Fitting a minibinder to the edge of a sheet

The chemical problem at this site was to satisfy two kinds of surface at once. The target, DNA recombination-mediator protein A from Actinomycetes, offered a strand whose backbone could accept a hydrogen-bonding partner and, beside it, a patch of leucines bordered by charged side chains. A 64-residue minibinder had to cover both. Nothing was tested at the bench, so every structure and every effect on binding described here is a model's prediction.

The target sequence was: MTRIGVTGHRTLPASAIDFITQGIRDVLSPYDSFIGYSCLAAGADQLFATEVLAAGGKLHVVLPSAGYATTFHGPDATRYRQLLSAASDRTELTFPAPSAPAYHAAGRLIADLSDVLVAVWDGRAARGEGGTADIVEHARSLSRDVRIIWPAGVTRE

The binder began as: NEEEEEDLEKIAIAAKIIRLLAQSPAPVSVRITFNLSGKTVTVVVPLNKRYAERAAAEDAEDDD

Modelled complex:
Amino acid sequence: MTRIGVTGHRTLPASAIDFITQGIRDVLSPYDSFIGYSCLAAGADQLFATEVLAAGGKLHVVLPSAGYATTFHGPDATRYRQLLSAASDRTELTFPAPSAPAYHAAGRLIADLSDVLVAVWDGRAARGEGGTADIVEHARSLSRDVRIIWPAGVTRE
Amino acid sequence: NEEEEEDLEKIAIAAKIIRLLAQSPAPVSVRITFNLSGKTVTVVVPLNKRYAERAAAEDAEDDD
Repeated sequence: MTRIGVTGHRTLPASAIDFITQGIRDVLSPYDSFIGYSCLAAGADQLFATEVLAAGGKLHVVLPSAGYATTFHGPDATRYRQLLSAASDRTELTFPAPSAPAYHAAGRLIADLSDVLVAVWDGRAARGEGGTADIVEHARSLSRDVRIIWPAGVTRE
Repeated sequence: NEEEEEDLEKIAIAAKIIRLLAQSPAPVSVRITFNLSGKTVTVVVPLNKRYAERAAAEDAEDDD
């Protein structure tokens, strides 16, 4: 069973959604049996988890901390609950609160577990938000298969 | 069988998660919940000082 994880931006431009969705589908399509790893953060994580389930894959959610659910609002909270309820497996880290160290630990764990890491990432160095660039660097240091998905000429901002 | 092999693979993943987290000064526990052959199984592992001390002691003595 192939292990496929995700890292990526929490804010995705509306103009990029179709490109990113198709990119995720293209990564998943060769595999008959796979498990997806996601923290279900807004943006890339939720989009990936949605596509994993739609492709008939199993979903393993990594929850970074206590209180993580309280960080979601509006439609993101609805999607979070729906995706979490559809997951077959979960790992819950006991950091006491949502925090950058908790998110980094969860992201590094996903990279460590994955045969293939999907990175929904504009390729730019961290700009105070960190996370994605750091996780990609970590995965590359482990010689993981990193698949970067981002449409040319589209700014994250 | 295929179902048994999938279950063994998930157990191996759980062991890997535990080892990876035990190598850092992480908070005290991890909870891992699996679907194993249609049954929900939950494993809670306290990752604390006592666990680290026992692992070190096994290098120093025979406890079998």

In the starting model, the binder's first strand paired with the target's backbone from Ser88 to Thr94. Its first helix laid Ile17, Leu20 and Leu21 against the target's Leu93, Leu109 and Leu113, while its Glu6, Lys10 and Arg31 formed salt bridges with the target's Lys58, Asp89 and Glu92, respectively. Each mutant was compared with the parent sequence, meaning the best design up to that point.

The first mutant changed the binder's phenylalanine 34 to histidine, and was predicted to be strongly deleterious. In the first strand, Phe34 had rested against the target's Asp89. With histidine there, the model could not place the binder with any certainty, so no new contacts could be read. Perhaps a polar ring was poorly suited to a position filled by a nonpolar one. The parent sequence was kept.

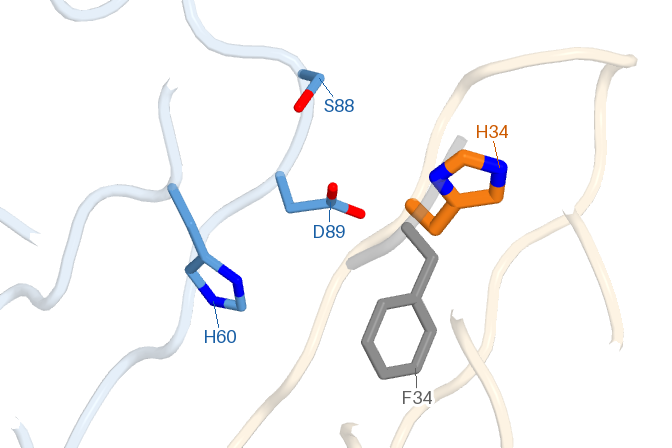
Phenylalanine 34 to histidine near the target's His60, Ser88 and Asp89, with the old side chain gray, the new one orange and target residues blue. Here and below, any dashes link polar atoms that lie close in one sampled model; the text goes by what most predictions agree on, which may be fewer bonds.

Changing valine 28 to proline, in the loop before that strand, was predicted to be highly beneficial. Valine had only grazed the target's Thr94, whereas proline lay against both Thr94 and Phe95. The binder's Leu21 also reached the target's Leu109, although its Asn35 lost a backbone hydrogen bond to the target's Ser88. Proline restricts the backbone, and it may have held the loop in a shape that fitted this surface. This mutant became the parent sequence.

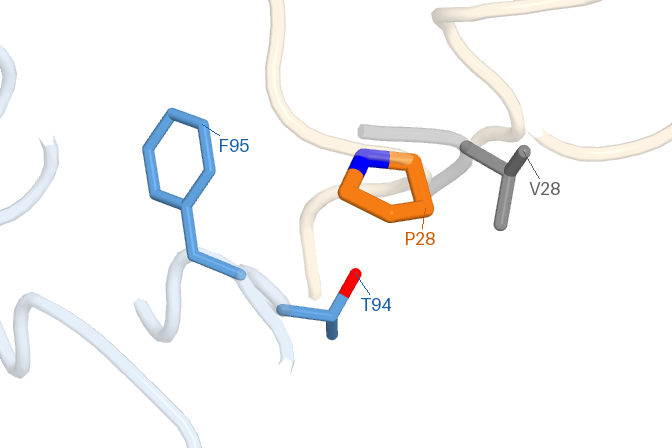
Valine 28 to proline, beside the target's Thr94 and Phe95.

The substitution of valine 30 to tyrosine, in the first strand, was computed to be very unfavorable. Valine had made only glancing contact with the target's Thr91 and Glu92. Tyrosine reached the target's Leu93, and contacts appeared elsewhere, including the backbone bond from the binder's Asn35 to the target's Ser88. These gains did not explain the result, though the large ring may have crowded the space between the proteins. Valine stayed.

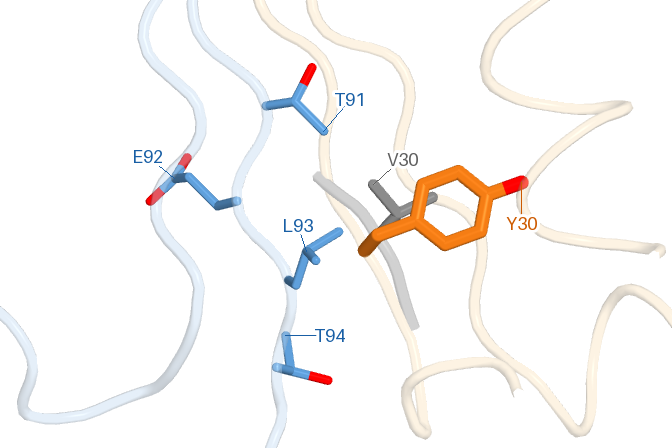
Valine 30 to tyrosine, with the target's Thr91, Glu92, Leu93 and Thr94.

In the binder's second helix, glutamate 58 to valine was predicted to be neutral. Neither side chain kept up any contact with the target. Elsewhere, the binder's Lys10 came near the target's similarly charged Lys58, at no evident cost. The substitution was not adopted.

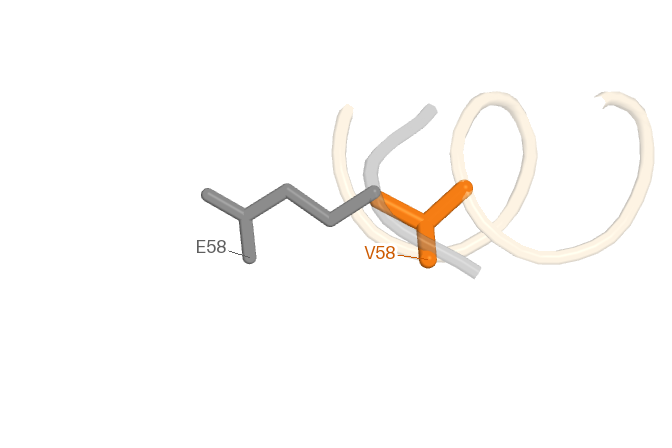
Glutamate 58 to valine, with no target residue near enough to show.

Threonine 33 to isoleucine, back in the first strand, was about level with the parent sequence by the score. The backbone hydrogen bond to the target's Arg90 survived, and isoleucine added side-chain contact with Arg90 and Glu92. Extra nonpolar surface against these flexible, charged residues apparently earned little, and threonine was retained.

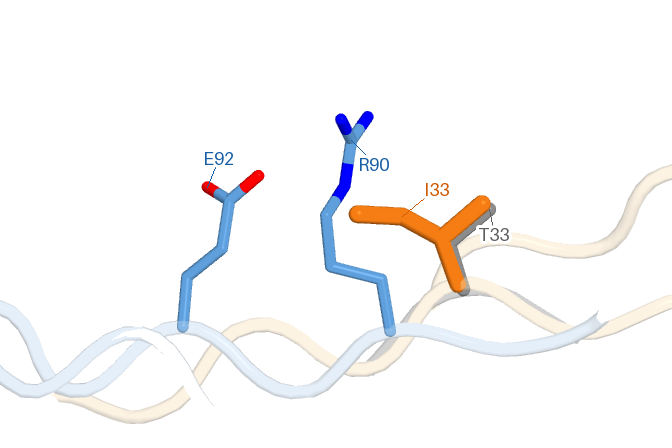
Threonine 33 to isoleucine, next to the target's Arg90 and Glu92.

The mutant that took phenylalanine 34 to leucine was expected to be a stronger binder. Leucine leaned on the target's Asp89, as phenylalanine had. Around it, the binder's Asn35 regained its backbone bond to the target's Ser88, its Lys10 settled against Asp89, and its Glu9 formed a hydrogen bond to the backbone of the target's Met1. Together with the histidine result, this suggested that the position favored a nonpolar side chain, and that a smaller, more flexible one let its neighbors seat better. The new parent sequence carried both Pro28 and Leu34.

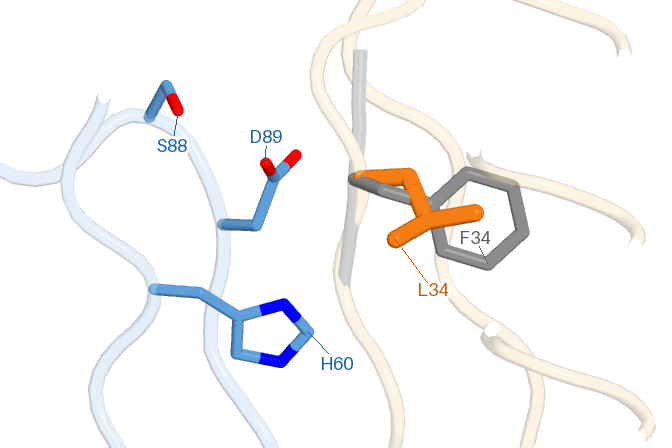
Phenylalanine 34 to leucine, near the target's His60, Ser88 and Asp89.

In the first helix, leucine 20 to isoleucine was expected to leave affinity essentially unchanged. Both isomers touched the target's Leu109, Asp112 and Leu113, so this patch seemed indifferent to where the side chain branched. Leucine remained.

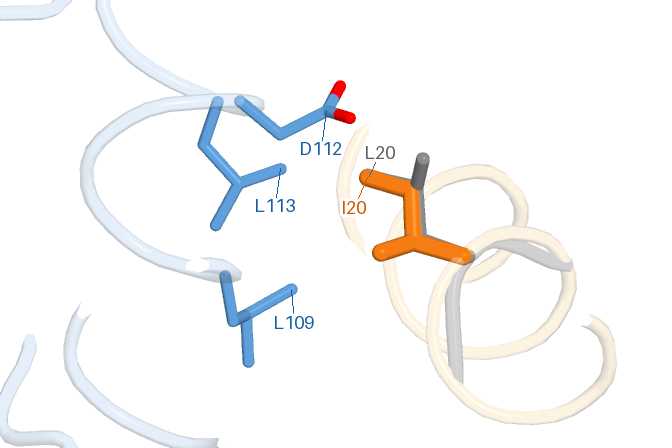
Leucine 20 to isoleucine, facing the target's Leu109, Asp112 and Leu113.

Threonine 33 to isoleucine was tried again, now with Leu34 as its neighbor, and was predicted to be neutral. Isoleucine preserved the backbone bond to the target's Arg90 and lay against that side chain, this time without engaging Glu92. The strand pairing seemed to matter more than the added bulk, and the parent sequence stood.

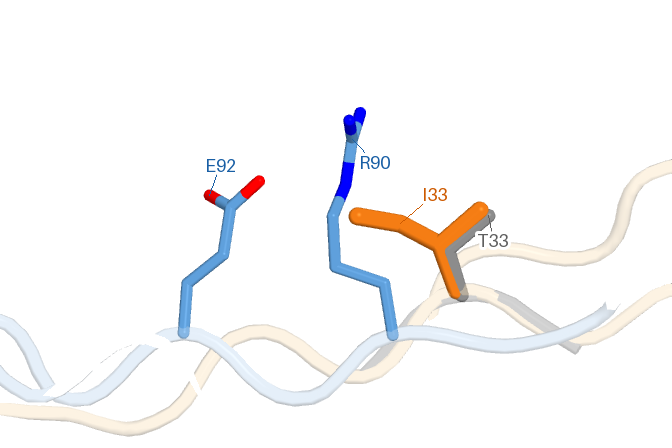
Threonine 33 to isoleucine in the Leu34 background, with the target's Arg90 and Glu92.

Near the start of the first helix, glutamate 6 to leucine was computed to be neither favorable nor unfavorable. By this stage the glutamate only brushed the target's Met1 and Lys58. Leucine made firmer contact with Met1, but a nonpolar contact at the rim probably buried too little to matter. It was not carried forward.

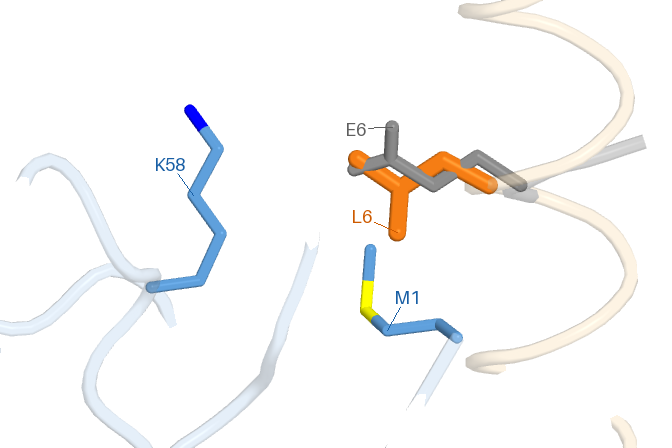
Glutamate 6 to leucine, near the target's Met1 and Lys58.

A charge reversal in the same helix, lysine 16 to glutamate, was predicted to be neutral. Lysine had sat close to the target's positively charged Arg3 and Arg144. Glutamate replaced that arrangement with a salt bridge to Arg3 and still touched the target's Leu113. Water screens exposed charges, which may be why the better pairing brought no clear gain. Lysine was kept.

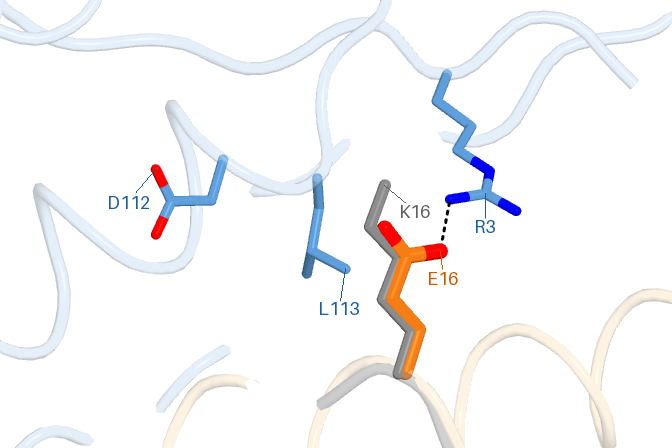
Lysine 16 to glutamate, with the target's Arg3, Asp112 and Leu113.

Serine 24 to leucine, in the loop after the first helix, was neither superior nor inferior by the score. Serine had no lasting contact with the target, and the larger leucine found none either. The parent sequence was unchanged.

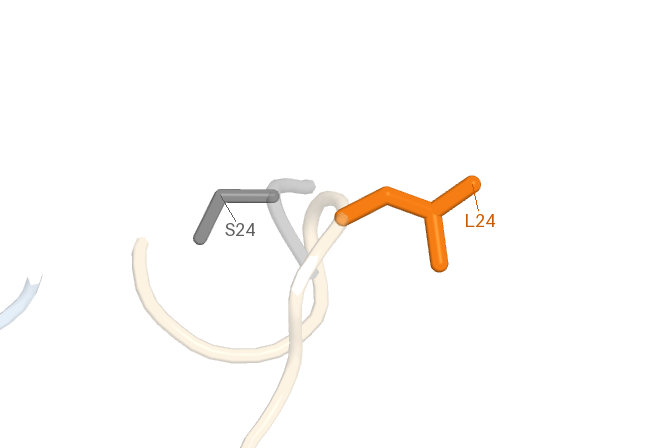
Serine 24 to leucine, with no target residue close enough to draw.

For aspartate 62 to proline, no real change in affinity was expected. This position, at the end of the second helix, stayed clear of the target with either residue. Proline can disrupt a helix, but so near the chain's end there was presumably little to disrupt. Aspartate stayed.

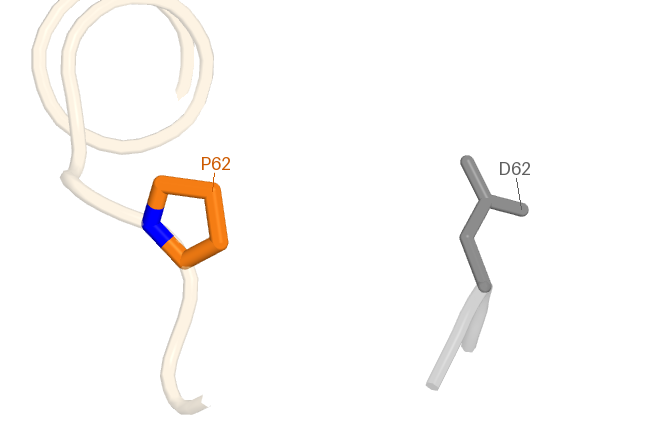
Aspartate 62 to proline, with the old binder overlaid on the new pose and no target residue in range.

Shortening glutamate 6 to aspartate was computed to make little difference. Aspartate formed a salt bridge with the target's Lys58, which glutamate had only skimmed in the parent sequence. As with leucine, a better-defined contact at this peripheral position seemed to count for little, and glutamate was retained.

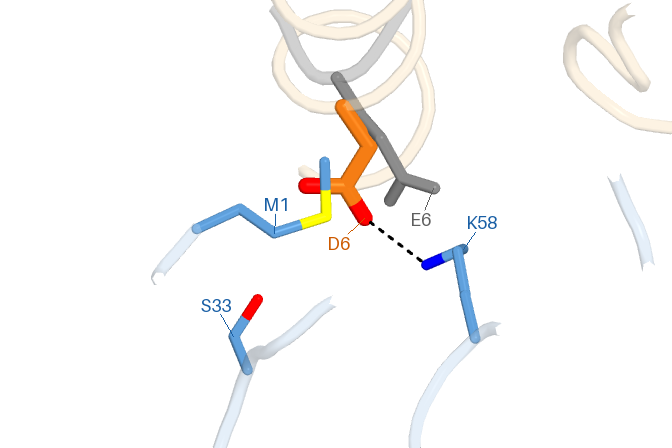
Glutamate 6 to aspartate, with the target's Met1, Ser33 and Lys58.

With isoleucine 13 to methionine, in the first helix, the mutant was expected to bind about as well as the parent sequence. Methionine kept the contact with the target's Arg3 and extended to Leu113, while the binder's Lys16 no longer sat close to Arg3. The longer reach may have been offset by the cost of ordering a flexible side chain. Isoleucine remained.

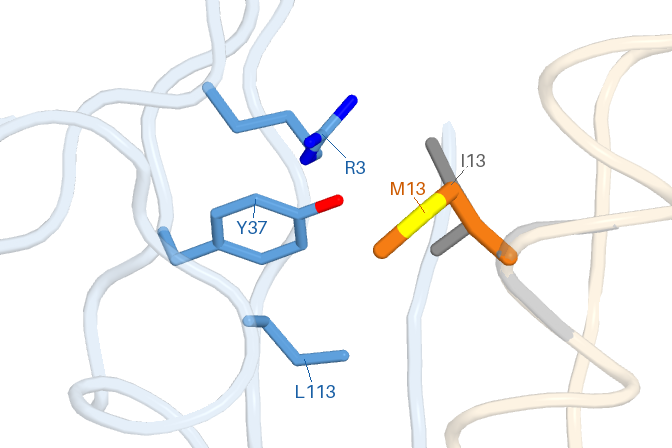
Isoleucine 13 to methionine, among the target's Arg3, Tyr37 and Leu113.

Threonine 33 to glutamine was predicted to be neutral. Glutamine maintained the backbone bond to the target's Arg90 and added side-chain contact with it. Since polar and nonpolar replacements fared alike, this position appeared to contribute mainly through its backbone. Threonine was kept.

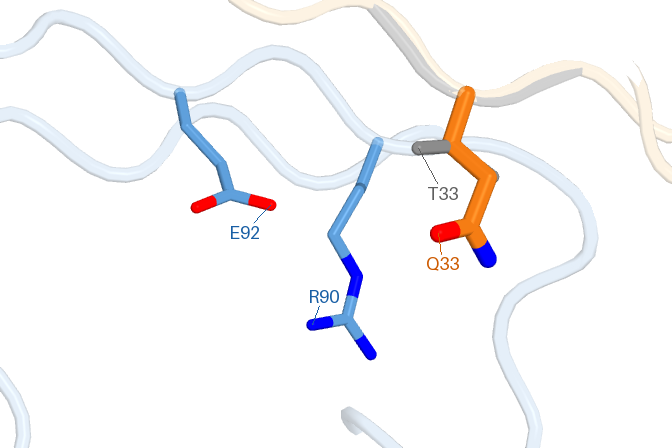
Threonine 33 to glutamine, beside the target's Arg90 and Glu92.

In the second helix, tyrosine 51 to aspartate was on a par with the parent sequence by the score. Trading an aromatic ring for a small acid is a large chemical change, but neither residue held a contact with the target. The substitution was set aside.

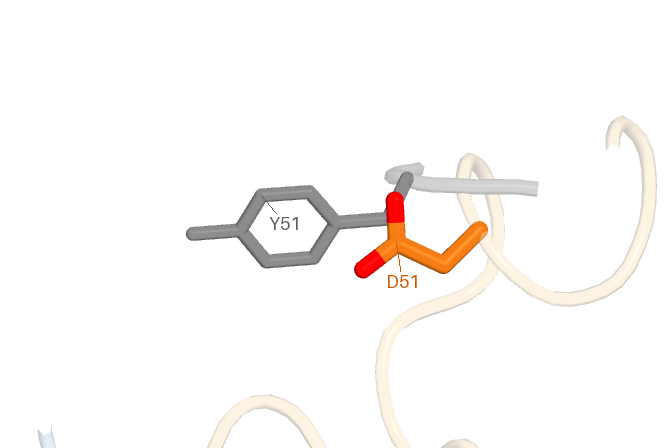
Tyrosine 51 to aspartate, with the old binder overlaid on the new pose and no target residue near enough to show.

Asparagine 35 to serine, in the first strand, was expected neither to enhance nor to reduce affinity appreciably. Serine touched the target's Ser88 and kept the hydrogen bonds to Ser88 and Asp89. These bonds came from the binder's backbone, which probably explained why the side chain could shrink. Asparagine stayed.

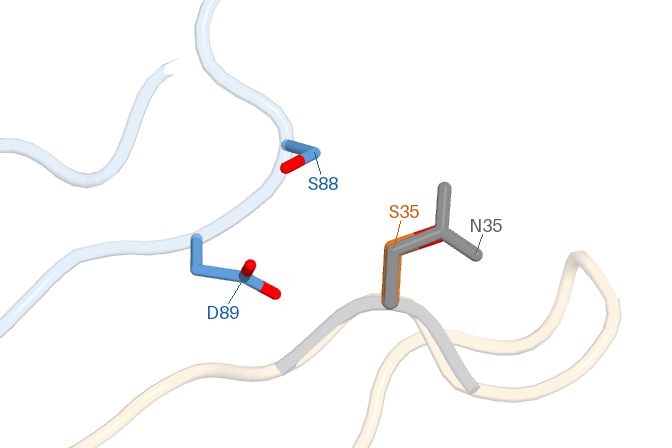
Asparagine 35 to serine, with the target's Ser88 and Asp89.

The best design overall carried two substitutions, valine 28 to proline and phenylalanine 34 to leucine. It was far superior to the starting design by the score, and its interface was modelled with confidence.

Its sequence was: NEEEEEDLEKIAIAAKIIRLLAQSPAPPSVRITLNLSGKTVTVVVPLNKRYAERAAAEDAEDDD

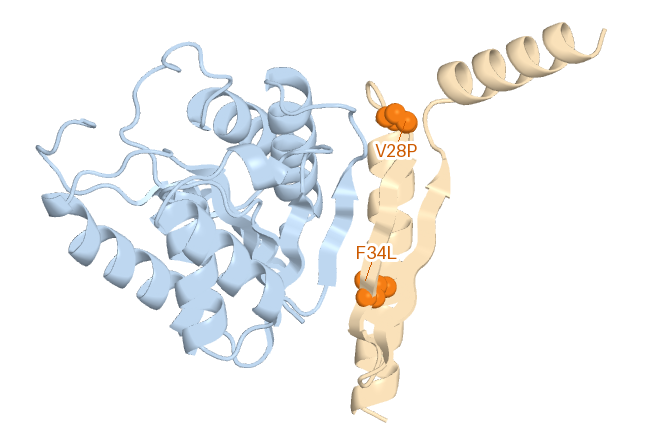
The final complex, with the target pale blue, the binder pale orange and the side chains that differ from the start as orange spheres.

Taken together, the predictions favored a binder whose Ser29, Arg31, Thr33 and Asn35 paired through their backbone with the target's Thr94, Glu92, Arg90 and Ser88, with some freedom of side chain at 33 and 35. Beside that strand, the binder's nonpolar Ile17, Leu20 and Leu21 covered the target's leucine patch, and its Ile13 lay against the target's Arg3. Salt bridges from the binder's Lys10 and Arg31 to the target's Asp89 and Glu92 were present in the final model, though their worth was never tested.

The clearest predicted preferences lay along the binder's pairing strand and the loop leading into it: proline at 28 against the target's Thr94 and Phe95, a compact residue such as valine at 30, and the nonpolar leucine at 34 against the target's Asp89. The predictions argued against tyrosine at 30 and histidine at 34, and they offered little reward for adding salt bridges at the rim or altering positions that did not reach the target.